Biochemist: A loop proline sits against the binder's aromatic rings at this site. Which proteins are we looking at? Here are the sequences.

Target: MDKDIIHKGGCGCGAVRFEAYGEPTRTVVCHCRYCQTRTGSAFGANVYFADEKVQFSGEMKTYVFTNNADRSFTNWFCPTCATTVAWAVELRPGWTGIAMGAFDPPTFWATPDAEIFCRSRAPFIETTSADQDETSGYYDPKHAERDGLQLD

Starting binder: QVQLVETGGGLVQPGGSLRLSCTASGFTFSHNSMHWVRQAPGKGLEWLSGISVIGGVAFYADSVKGRFTISRDNAKNTLYLQMNSLQPDDTAVYFCAKPDPDSWDLTFAYWGQGTQVTVSS

Backbone model:
């Protein structure tokens, strides 16, 4: 970790704050249906740091999503303003995902390493990542995909 | 310097229970995810469980879900593993571990000397 770099951010109302140290280990744009619905946007833009490189303050609530591959995703959001600030994924224990848009201005727009679930990309979106998947290398669905939901 | 010391191992009969402890020093315990790993005789390392910093979310390998419970006490710099319904194939050296923050795949930078758990009639 380069201890000279500190990225700060938080929820929209300021009740939840974070500091992330150094560079993220992974930066992903995810076009899956869940990322679209949870953000109310065309995709989720996520950076991942080891837990020891991220510190949070303020009260957060959780919501657990389970996808068609029976993998869980825990989301932490501000109970006051509903901003989802962070999450954890079952296949990467000890790593924290941070919403890229939650960093303070000038916003830390990390360059994505990959785009996943491109099968659901909005038609008005063009992205530049060389590493693009229709789903994900870790997506092994155990259930039939529900009509219209594609719970990725 | 980072030190992790596991205790609580021993001999137990099948179906029995044990509680392992891991005392940590040399780093800010509450700011780090912590994990349990075991090595059975003649086998490689097997990740068992981890507990995150944010929200204290517990994760488990399929082989131990429902039988093992990870917990931590940040005031005592101590990680715990409650092991129930132990079977002979749970016989192993159990280590607590701190992950390598620079690796995307779960790998460990530090672990202790381990504590022996033997499940035998």
């Amino acid at each position: 970790m380069d201890k000279d770099i500190i990225h700060k951010g938080g929820c929209g109302c300021g009740a939840v704050r974070f500091e992330a140290y150094g560079e993220p280990t992974r930066t992903v744009v995810c076009h899956c249906r869940y990322c679209q619905t949870r953000t109310g946007s065309a995709f989720g833009a996520n950076v991942y740091f080891a837990d020891e490189k991220v510190q949070f303050s303020g009260e957060m609530k959780t919501y657990v999503f389970t996808n068609n591959a029976d993998r869980s995703f825990t989301n932490w959001f501000c109970p006051t303003c509903a901003t989802t600030v962070a999450w954890a994924v079952e296949l990467r224990p000890g790593w924290t995902g941070i919403a890229m848009g939650a960093f303070d201005p000038p916003t830390f727009w990390a360059t994505p390493d990959a785009e996943i679930f491109c099968r659901s990309r909005a038609p008005f979106i063009e992205t530049t990542s060389a590493d693009q998947d229709e789903t994900s290398g870790y997506y092994d669905p155990k259930h039939a995909e529900r009509d219209g939901l594609q719970l990725d | 310097q980072v030190q992790l010391v596991e205790t609580g191992g021993g001999l137990v009969q099948p179906g029995g229970s044990l509680r392992l402890s891991c005392t940590a020093s040399g780093f800010t315990f509450s700011h780090n995810s912590m994990h349990w790993v075991r090595q059975a005789p003649g086998k490689g390392l097997e990740w068992l469980s981890g507990i995150s910093v944010i929200g204290g979310v517990a994760f488990y390998a399929d082989s131990v879900k429902g039988r093992f419970t990870i917990s931590r006490d940040n005031a005592k710099n101590t990680l715990y593993l409650q092991m129930n319904s132990l079977q002979p194939d749970d016989t192993a050296v159990y280590f607590c571990a701190k992950p390598d923050p620079d690796s995307w795949d779960l790998t460990f930078a530090y672990w202790g000397q381990g504590t022996q758990v033997t499940v035998s009639s």

Structural biologist: The target is a bacterial CENP-V/GFA domain-containing protein, and that proline is its Pro93. The binder is a nanobody, numbered sequentially along its chain. Every structure and outcome here is a computed prediction, not a lab result.

Biochemist: Each round compares swaps in the binder with the parent sequence, the best so far. Is His31→Thr/Asn32→Tyr, in CDR1, favourable?

Structural biologist: His31 hydrogen-bonds to target Gln55, and Asn32 grazes target Glu52. The pair is predicted to be very unfavourable. No reliable binding pose emerges. Losing the hydrogen bond or adding tyrosine's bulk could be responsible.

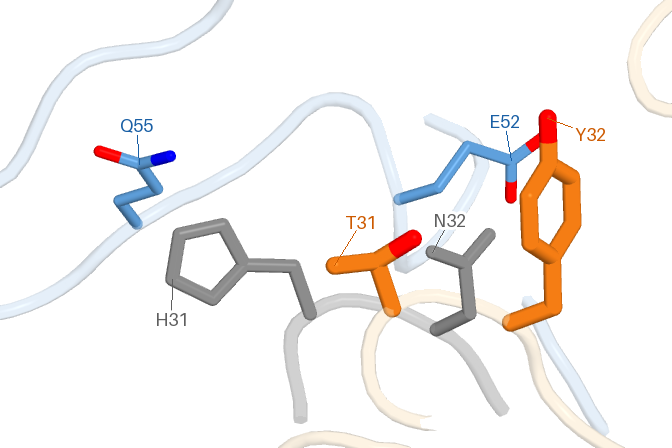
His31→Thr/Asn32→Tyr near target Glu52 and Gln55, with old side chains gray, new ones orange and target residues blue. Dashes in these pictures mark polar contacts in a single prediction; some don't hold up in repeat predictions, and the text doesn't count them.

Biochemist: How does Val53→Asn/Ser103→Trp change binding?

Structural biologist: In CDR2, Val53 rests against target Asp51 and makes a backbone hydrogen bond to it. In CDR3, Ser103 brushes target Thr25 and Trp95. The swaps sharply erode predicted binding. The docking becomes uncertain, and I can't separate their effects.

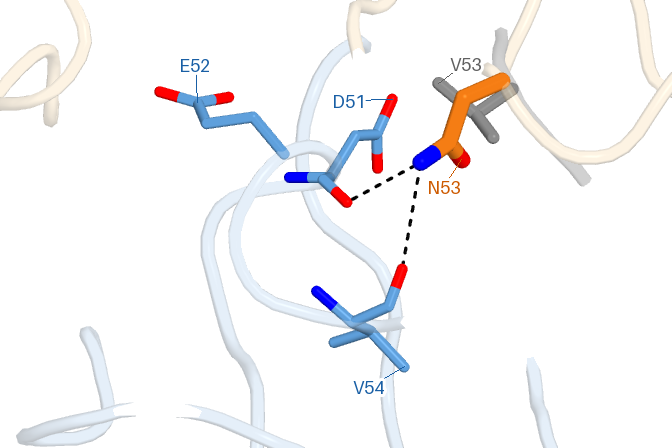
Val53→Asn beside target Asp51, Glu52 and Val54.

Biochemist: Suppose I claim Gly55→Met/Pro99→Leu binds better than the parent sequence. Do you agree?

Structural biologist: Gly55 in CDR2 hardly reaches target Trp76, and Pro99 in CDR3 only skims target Glu52. I agree: it is predicted to bind better, and becomes the parent sequence. Met55 lies against target Met60, Thr62 and Trp76, and Leu99 against target Gly94 and Trp95. Binder Ile54 trades target Met60 for Thr96. Added nonpolar packing probably helps, though either swap could supply the gain.

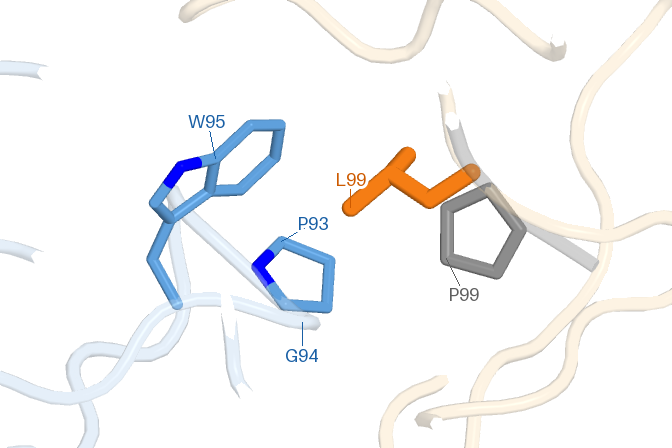
Pro99→Leu beside target Pro93, Gly94 and Trp95.

Biochemist: Does Ser33→Asn/Ser52→Tyr enhance binding?

Structural biologist: Ser33 in CDR1 sits against target Asp51, which Ser52 in CDR2 just brushes. No, predicted binding falls steeply. There is no convincing pose, perhaps because larger side chains crowd that aspartate.

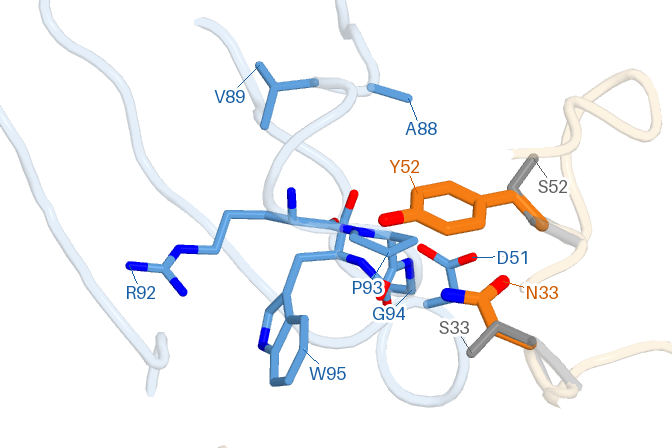
Ser33→Asn/Ser52→Tyr laid onto the earlier design's pose, near target Asp51, Ala88 and Pro93.

Biochemist: Is Asp100→Met/Trp104→Met, in CDR3, better, worse or a tie?

Structural biologist: Asp100 grazes target Trp95. Trp104 nestles among target Thr25, Arg26, Tyr48, Arg92 and Trp95, with a backbone hydrogen bond to Arg92. Far worse, by prediction. The complex is no longer well defined. I suspect methionine can't replace the broad indole ring, but removing the aspartate may also matter.

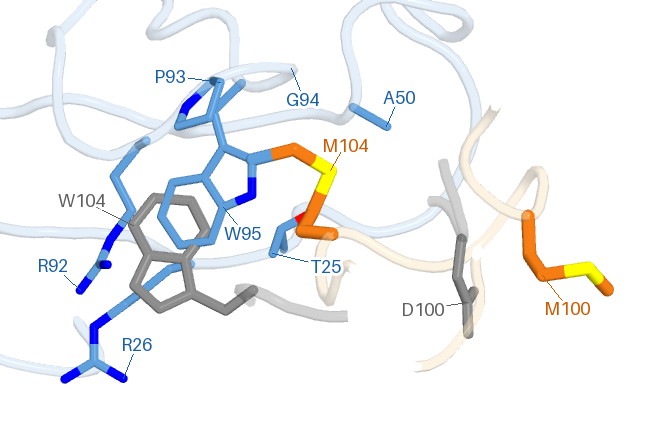
Asp100→Met/Trp104→Met near target Thr25, Arg26, Arg92 and Trp95.

Biochemist: What is the impact of Ser52→Ala/Ile54→Thr on binding strength?

Structural biologist: Ser52 lightly touches target Asp51, while Ile54 meets target Phe56, Trp76 and Thr96. Predicted strength increases, so both CDR2 swaps carry forward. Ala52 still skims Asp51, Thr54 keeps the Trp76 contact, and binder Pro101 loses target Lys53. These thinner contacts don't explain the gain.

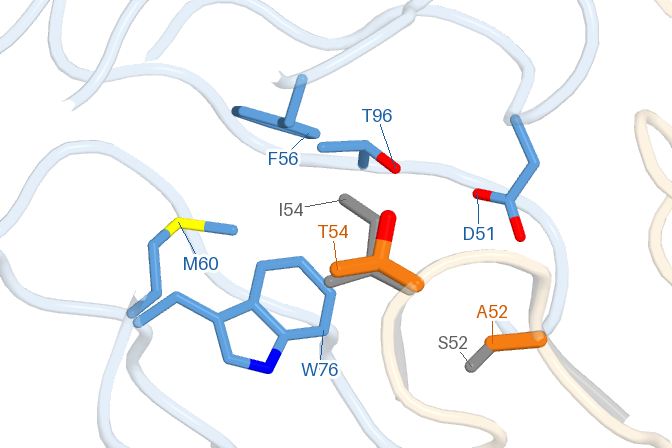
Ser52→Ala/Ile54→Thr near target Asp51, Phe56, Trp76 and Thr96.

Biochemist: Could you say whether Asn32→Leu is favourable?

Structural biologist: Asn32 now leans on target Glu52. No, the swap is computed to be strongly unfavourable. Leucine keeps that contact, but binder Val53 loses its backbone hydrogen bond to target Asp51, and binder Leu99 loses target Gly94. A nonpolar group beside the glutamate may shift the neighbouring loops.

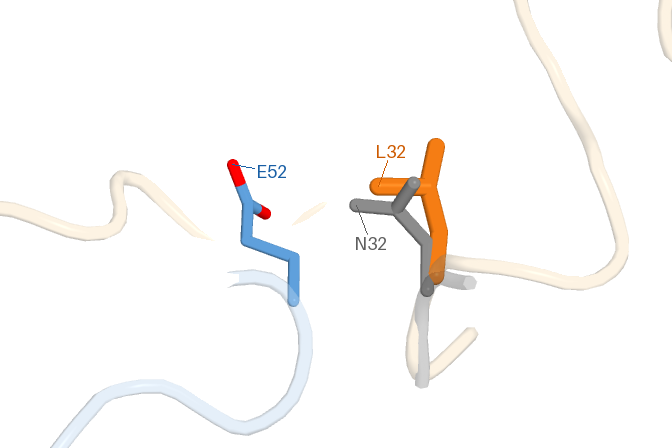
Asn32→Leu beside target Glu52.

Biochemist: Briefly, what does Ser33→Lys do to binding?

Structural biologist: Ser33 lies against target Asp51. The swap badly erodes modelled binding, leaving no trustworthy pose. Lysine could in principle pair with aspartate, but its long chain probably lacks room here.

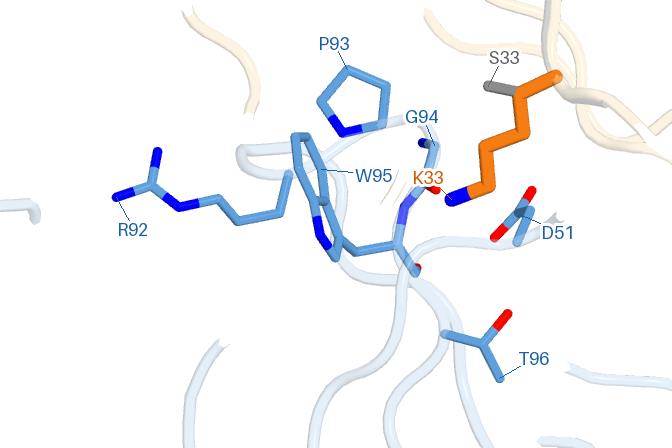
Ser33→Lys laid onto the earlier design's pose, near target Asp51, Pro93 and Trp95.

Biochemist: Agree or disagree: Asp102→Ser/Trp104→Met beats the parent sequence.

Structural biologist: Asp102 in CDR3 forms a salt bridge with target Lys53, and Trp104 covers the patch around target Tyr48 and Arg92. Disagree; it is expected to bind far worse. Its placement is unreliable. Both variants with Met104 fare badly, which points toward the tryptophan, although neither isolates it.

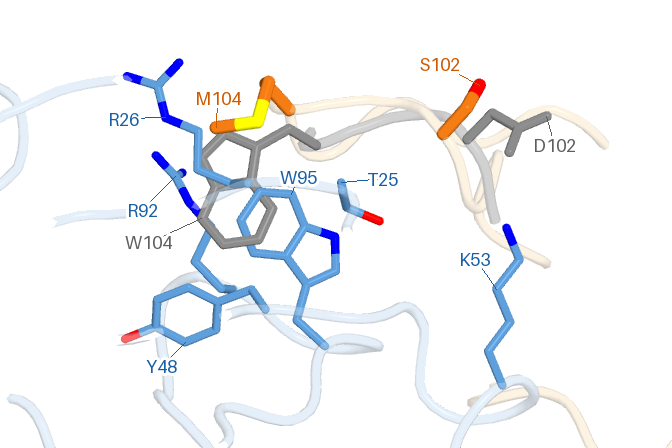
Asp102→Ser/Trp104→Met near target Tyr48, Lys53, Arg92 and Trp95.

Biochemist: Is binding enhanced by Ser33→Arg/Leu99→Lys?

Structural biologist: Ser33 contacts target Asp51, and Leu99 covers target Gly94 and Trp95. No, predicted binding is greatly reduced, with no dependable pose. Arginine may be too large, and lysine may put charge where nonpolar packing fits better.

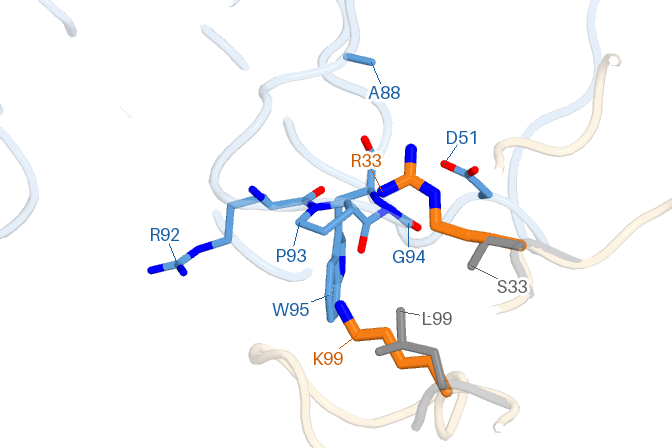
Ser33→Arg/Leu99→Lys laid onto the earlier design's pose, near target Asp51, Gly94 and Trp95.

Biochemist: How would you tag Phe59→Tyr/Leu106→Val: better, worse or tie?

Structural biologist: Phe59 in CDR2 lies along target Val89, Glu90 and Pro93, and Leu106 in CDR3 also meets that proline. Much worse in the prediction, with the docking unresolved. Both swaps look conservative, but an added hydroxyl or a shorter chain could spoil a close fit around the proline.

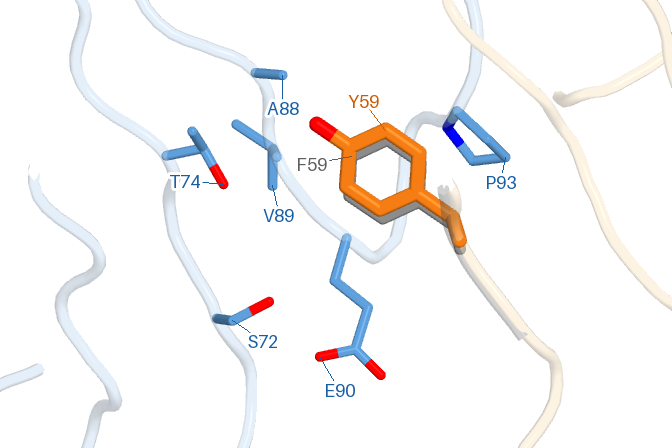
Phe59→Tyr near target Ala88, Val89, Glu90 and Pro93.

Biochemist: How does Val53→Ser affect binding strength?

Structural biologist: Val53 holds target Asp51 through packing and a backbone hydrogen bond. Computed strength increases, and Ser53 joins the parent sequence. It keeps both contacts and adds a side-chain hydrogen bond to Asp51, the likely benefit, since a hydroxyl suits a carboxylate. Elsewhere, binder His31 regains its hydrogen bond to target Gln55, while binder Asp102 loses its salt bridge to target Lys53.

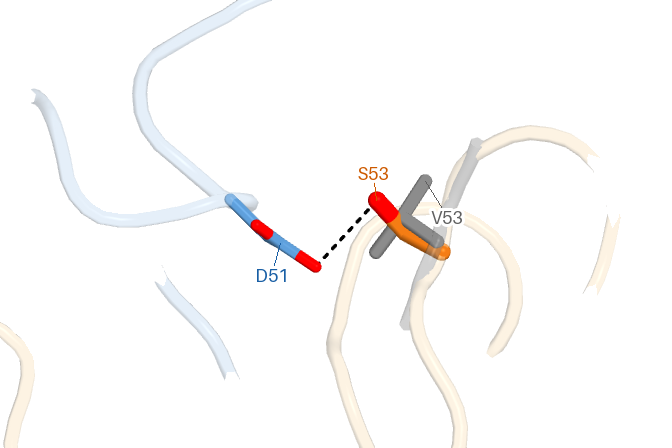
Val53→Ser beside target Asp51.

Biochemist: Would His31→Lys/Ser53→Trp be a favourable change?

Structural biologist: His31 touches and hydrogen-bonds to target Gln55, as Ser53 does with target Asp51. No, it is predicted to be highly unfavourable. No clear pose forms. Tryptophan replaces the hydroxyl with considerable bulk, and lysine may not reproduce histidine's geometry, so either could hurt.

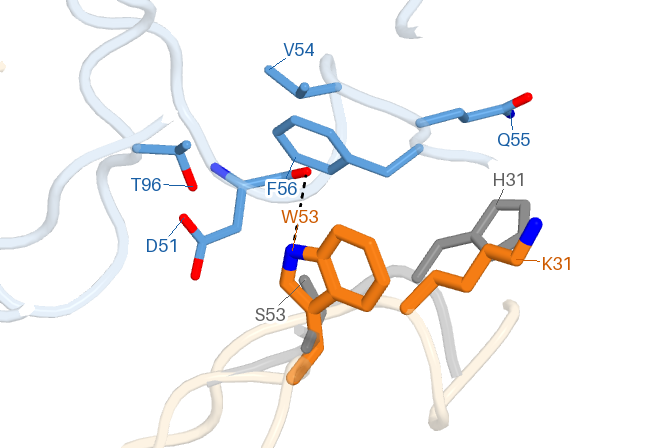
His31→Lys/Ser53→Trp near target Asp51, Gln55 and Phe56.

Biochemist: Explain how Thr54→Leu/Leu99→Glu changes binding.

Structural biologist: Thr54 now rests on target Phe56 and Trp76, and Leu99 on target Gly94 and Trp95. The pair severely erodes expected binding, and the orientation is uncertain. Since the similar isoleucine was accommodated at binder position 54, I suspect the charge at 99, though that isn't isolated.

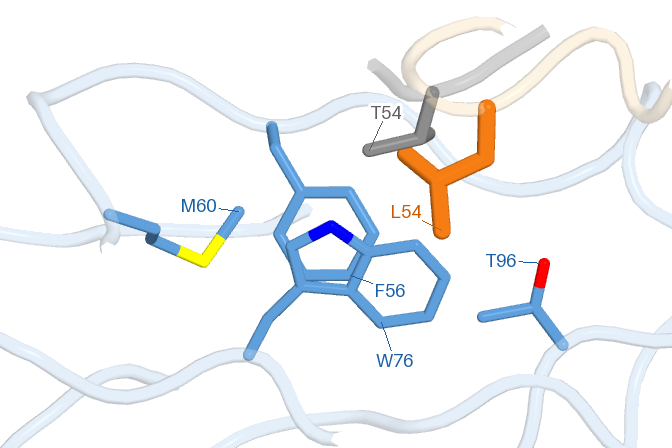
Thr54→Leu near target Phe56, Met60, Trp76 and Thr96.

Biochemist: Say I claim Asp105→Glu makes a better binder. Do you agree?

Structural biologist: Asp105 in CDR3 only grazes target Trp95. I disagree; predicted binding is about equal, so the parent sequence stays. Glutamate makes the same marginal contact with the same charge, which probably explains the tie.

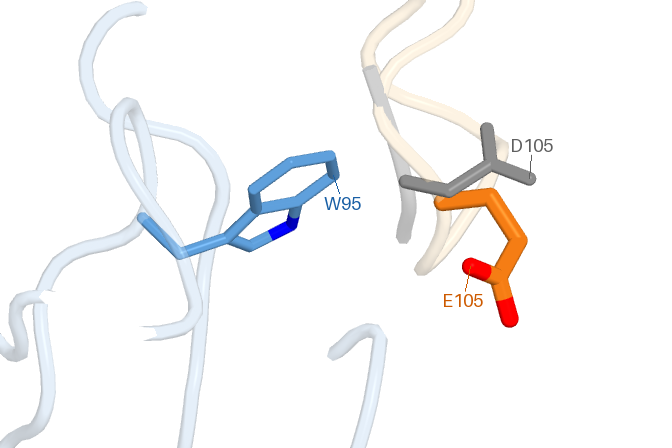
Asp105→Glu beside target Trp95.

Biochemist: Does Ser33→Arg/Asp105→Trp enhance binding?

Structural biologist: Ser33 abuts target Asp51, and Asp105 skims target Trp95. No, modelled binding drops sharply, without a credible pose. Every variant enlarging binder residue 33 does poorly, suggesting tight space, though the new tryptophan may contribute.

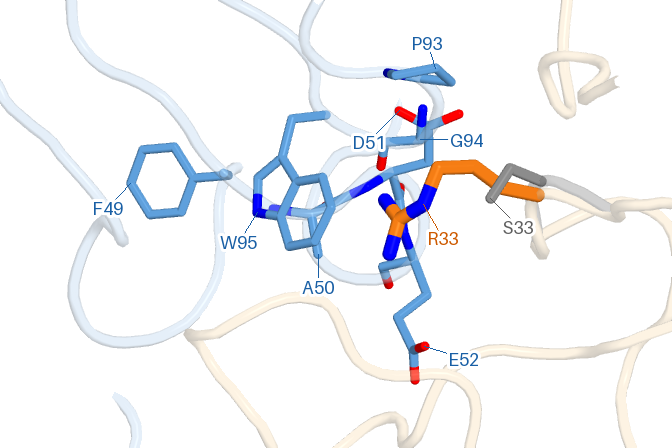
Ser33→Arg laid onto the earlier design's pose, near target Asp51, Glu52 and Trp95.

Biochemist: Which design ranks best overall?

Structural biologist: The one carrying Ser52→Ala/Val53→Ser/Ile54→Thr/Gly55→Met/Pro99→Leu. It is predicted to bind far better than the start, with a confidently modelled interface.

Its sequence: QVQLVETGGGLVQPGGSLRLSCTASGFTFSHNSMHWVRQAPGKGLEWLSGIASTMGVAFYADSVKGRFTISRDNAKNTLYLQMNSLQPDDTAVYFCAKLDPDSWDLTFAYWGQGTQVTVSS

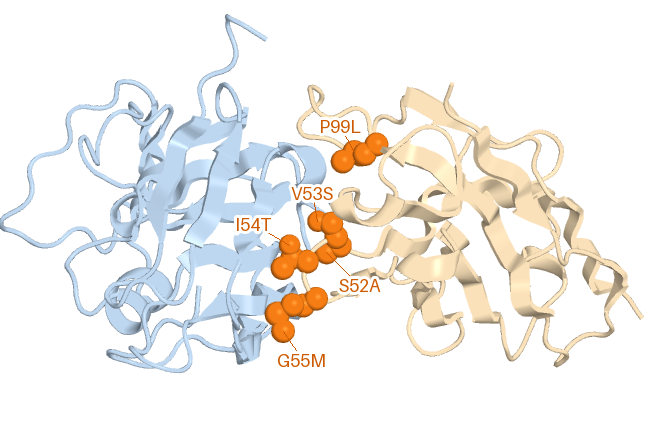
The whole final complex, with the target pale blue, the binder pale orange and side chains that differ from the start as orange spheres.

Biochemist: So what does this target want from a binder?

Structural biologist: Around target Asp51, the predictions favour small binder residues: serine at 33, a hydroxyl at 53 and probably little bulk at 52. Nearby they favour polar partners, with binder His31 at target Gln55, and binder Asn32 and the salt-bridging Lys98 at target Glu52.

Elsewhere they mostly favour nonpolar and aromatic packing. Binder Thr54, Met55 and Val57 cover target Trp76. Binder His35, Trp47, Phe59 and Leu106 surround target Pro93, while binder Lys65 pairs with target Glu90. Binder Leu99 and Trp104 meet target Trp95, with the binder's indole also reaching target Tyr48 and Arg92.

The clearest things to avoid in the binder are lysine at 33 and leucine at 32. On the weaker evidence of paired swaps, the predictions also disfavour bulk at 53, charge at 99, replacing His31 or Trp104, and disturbing the fit around the target's proline.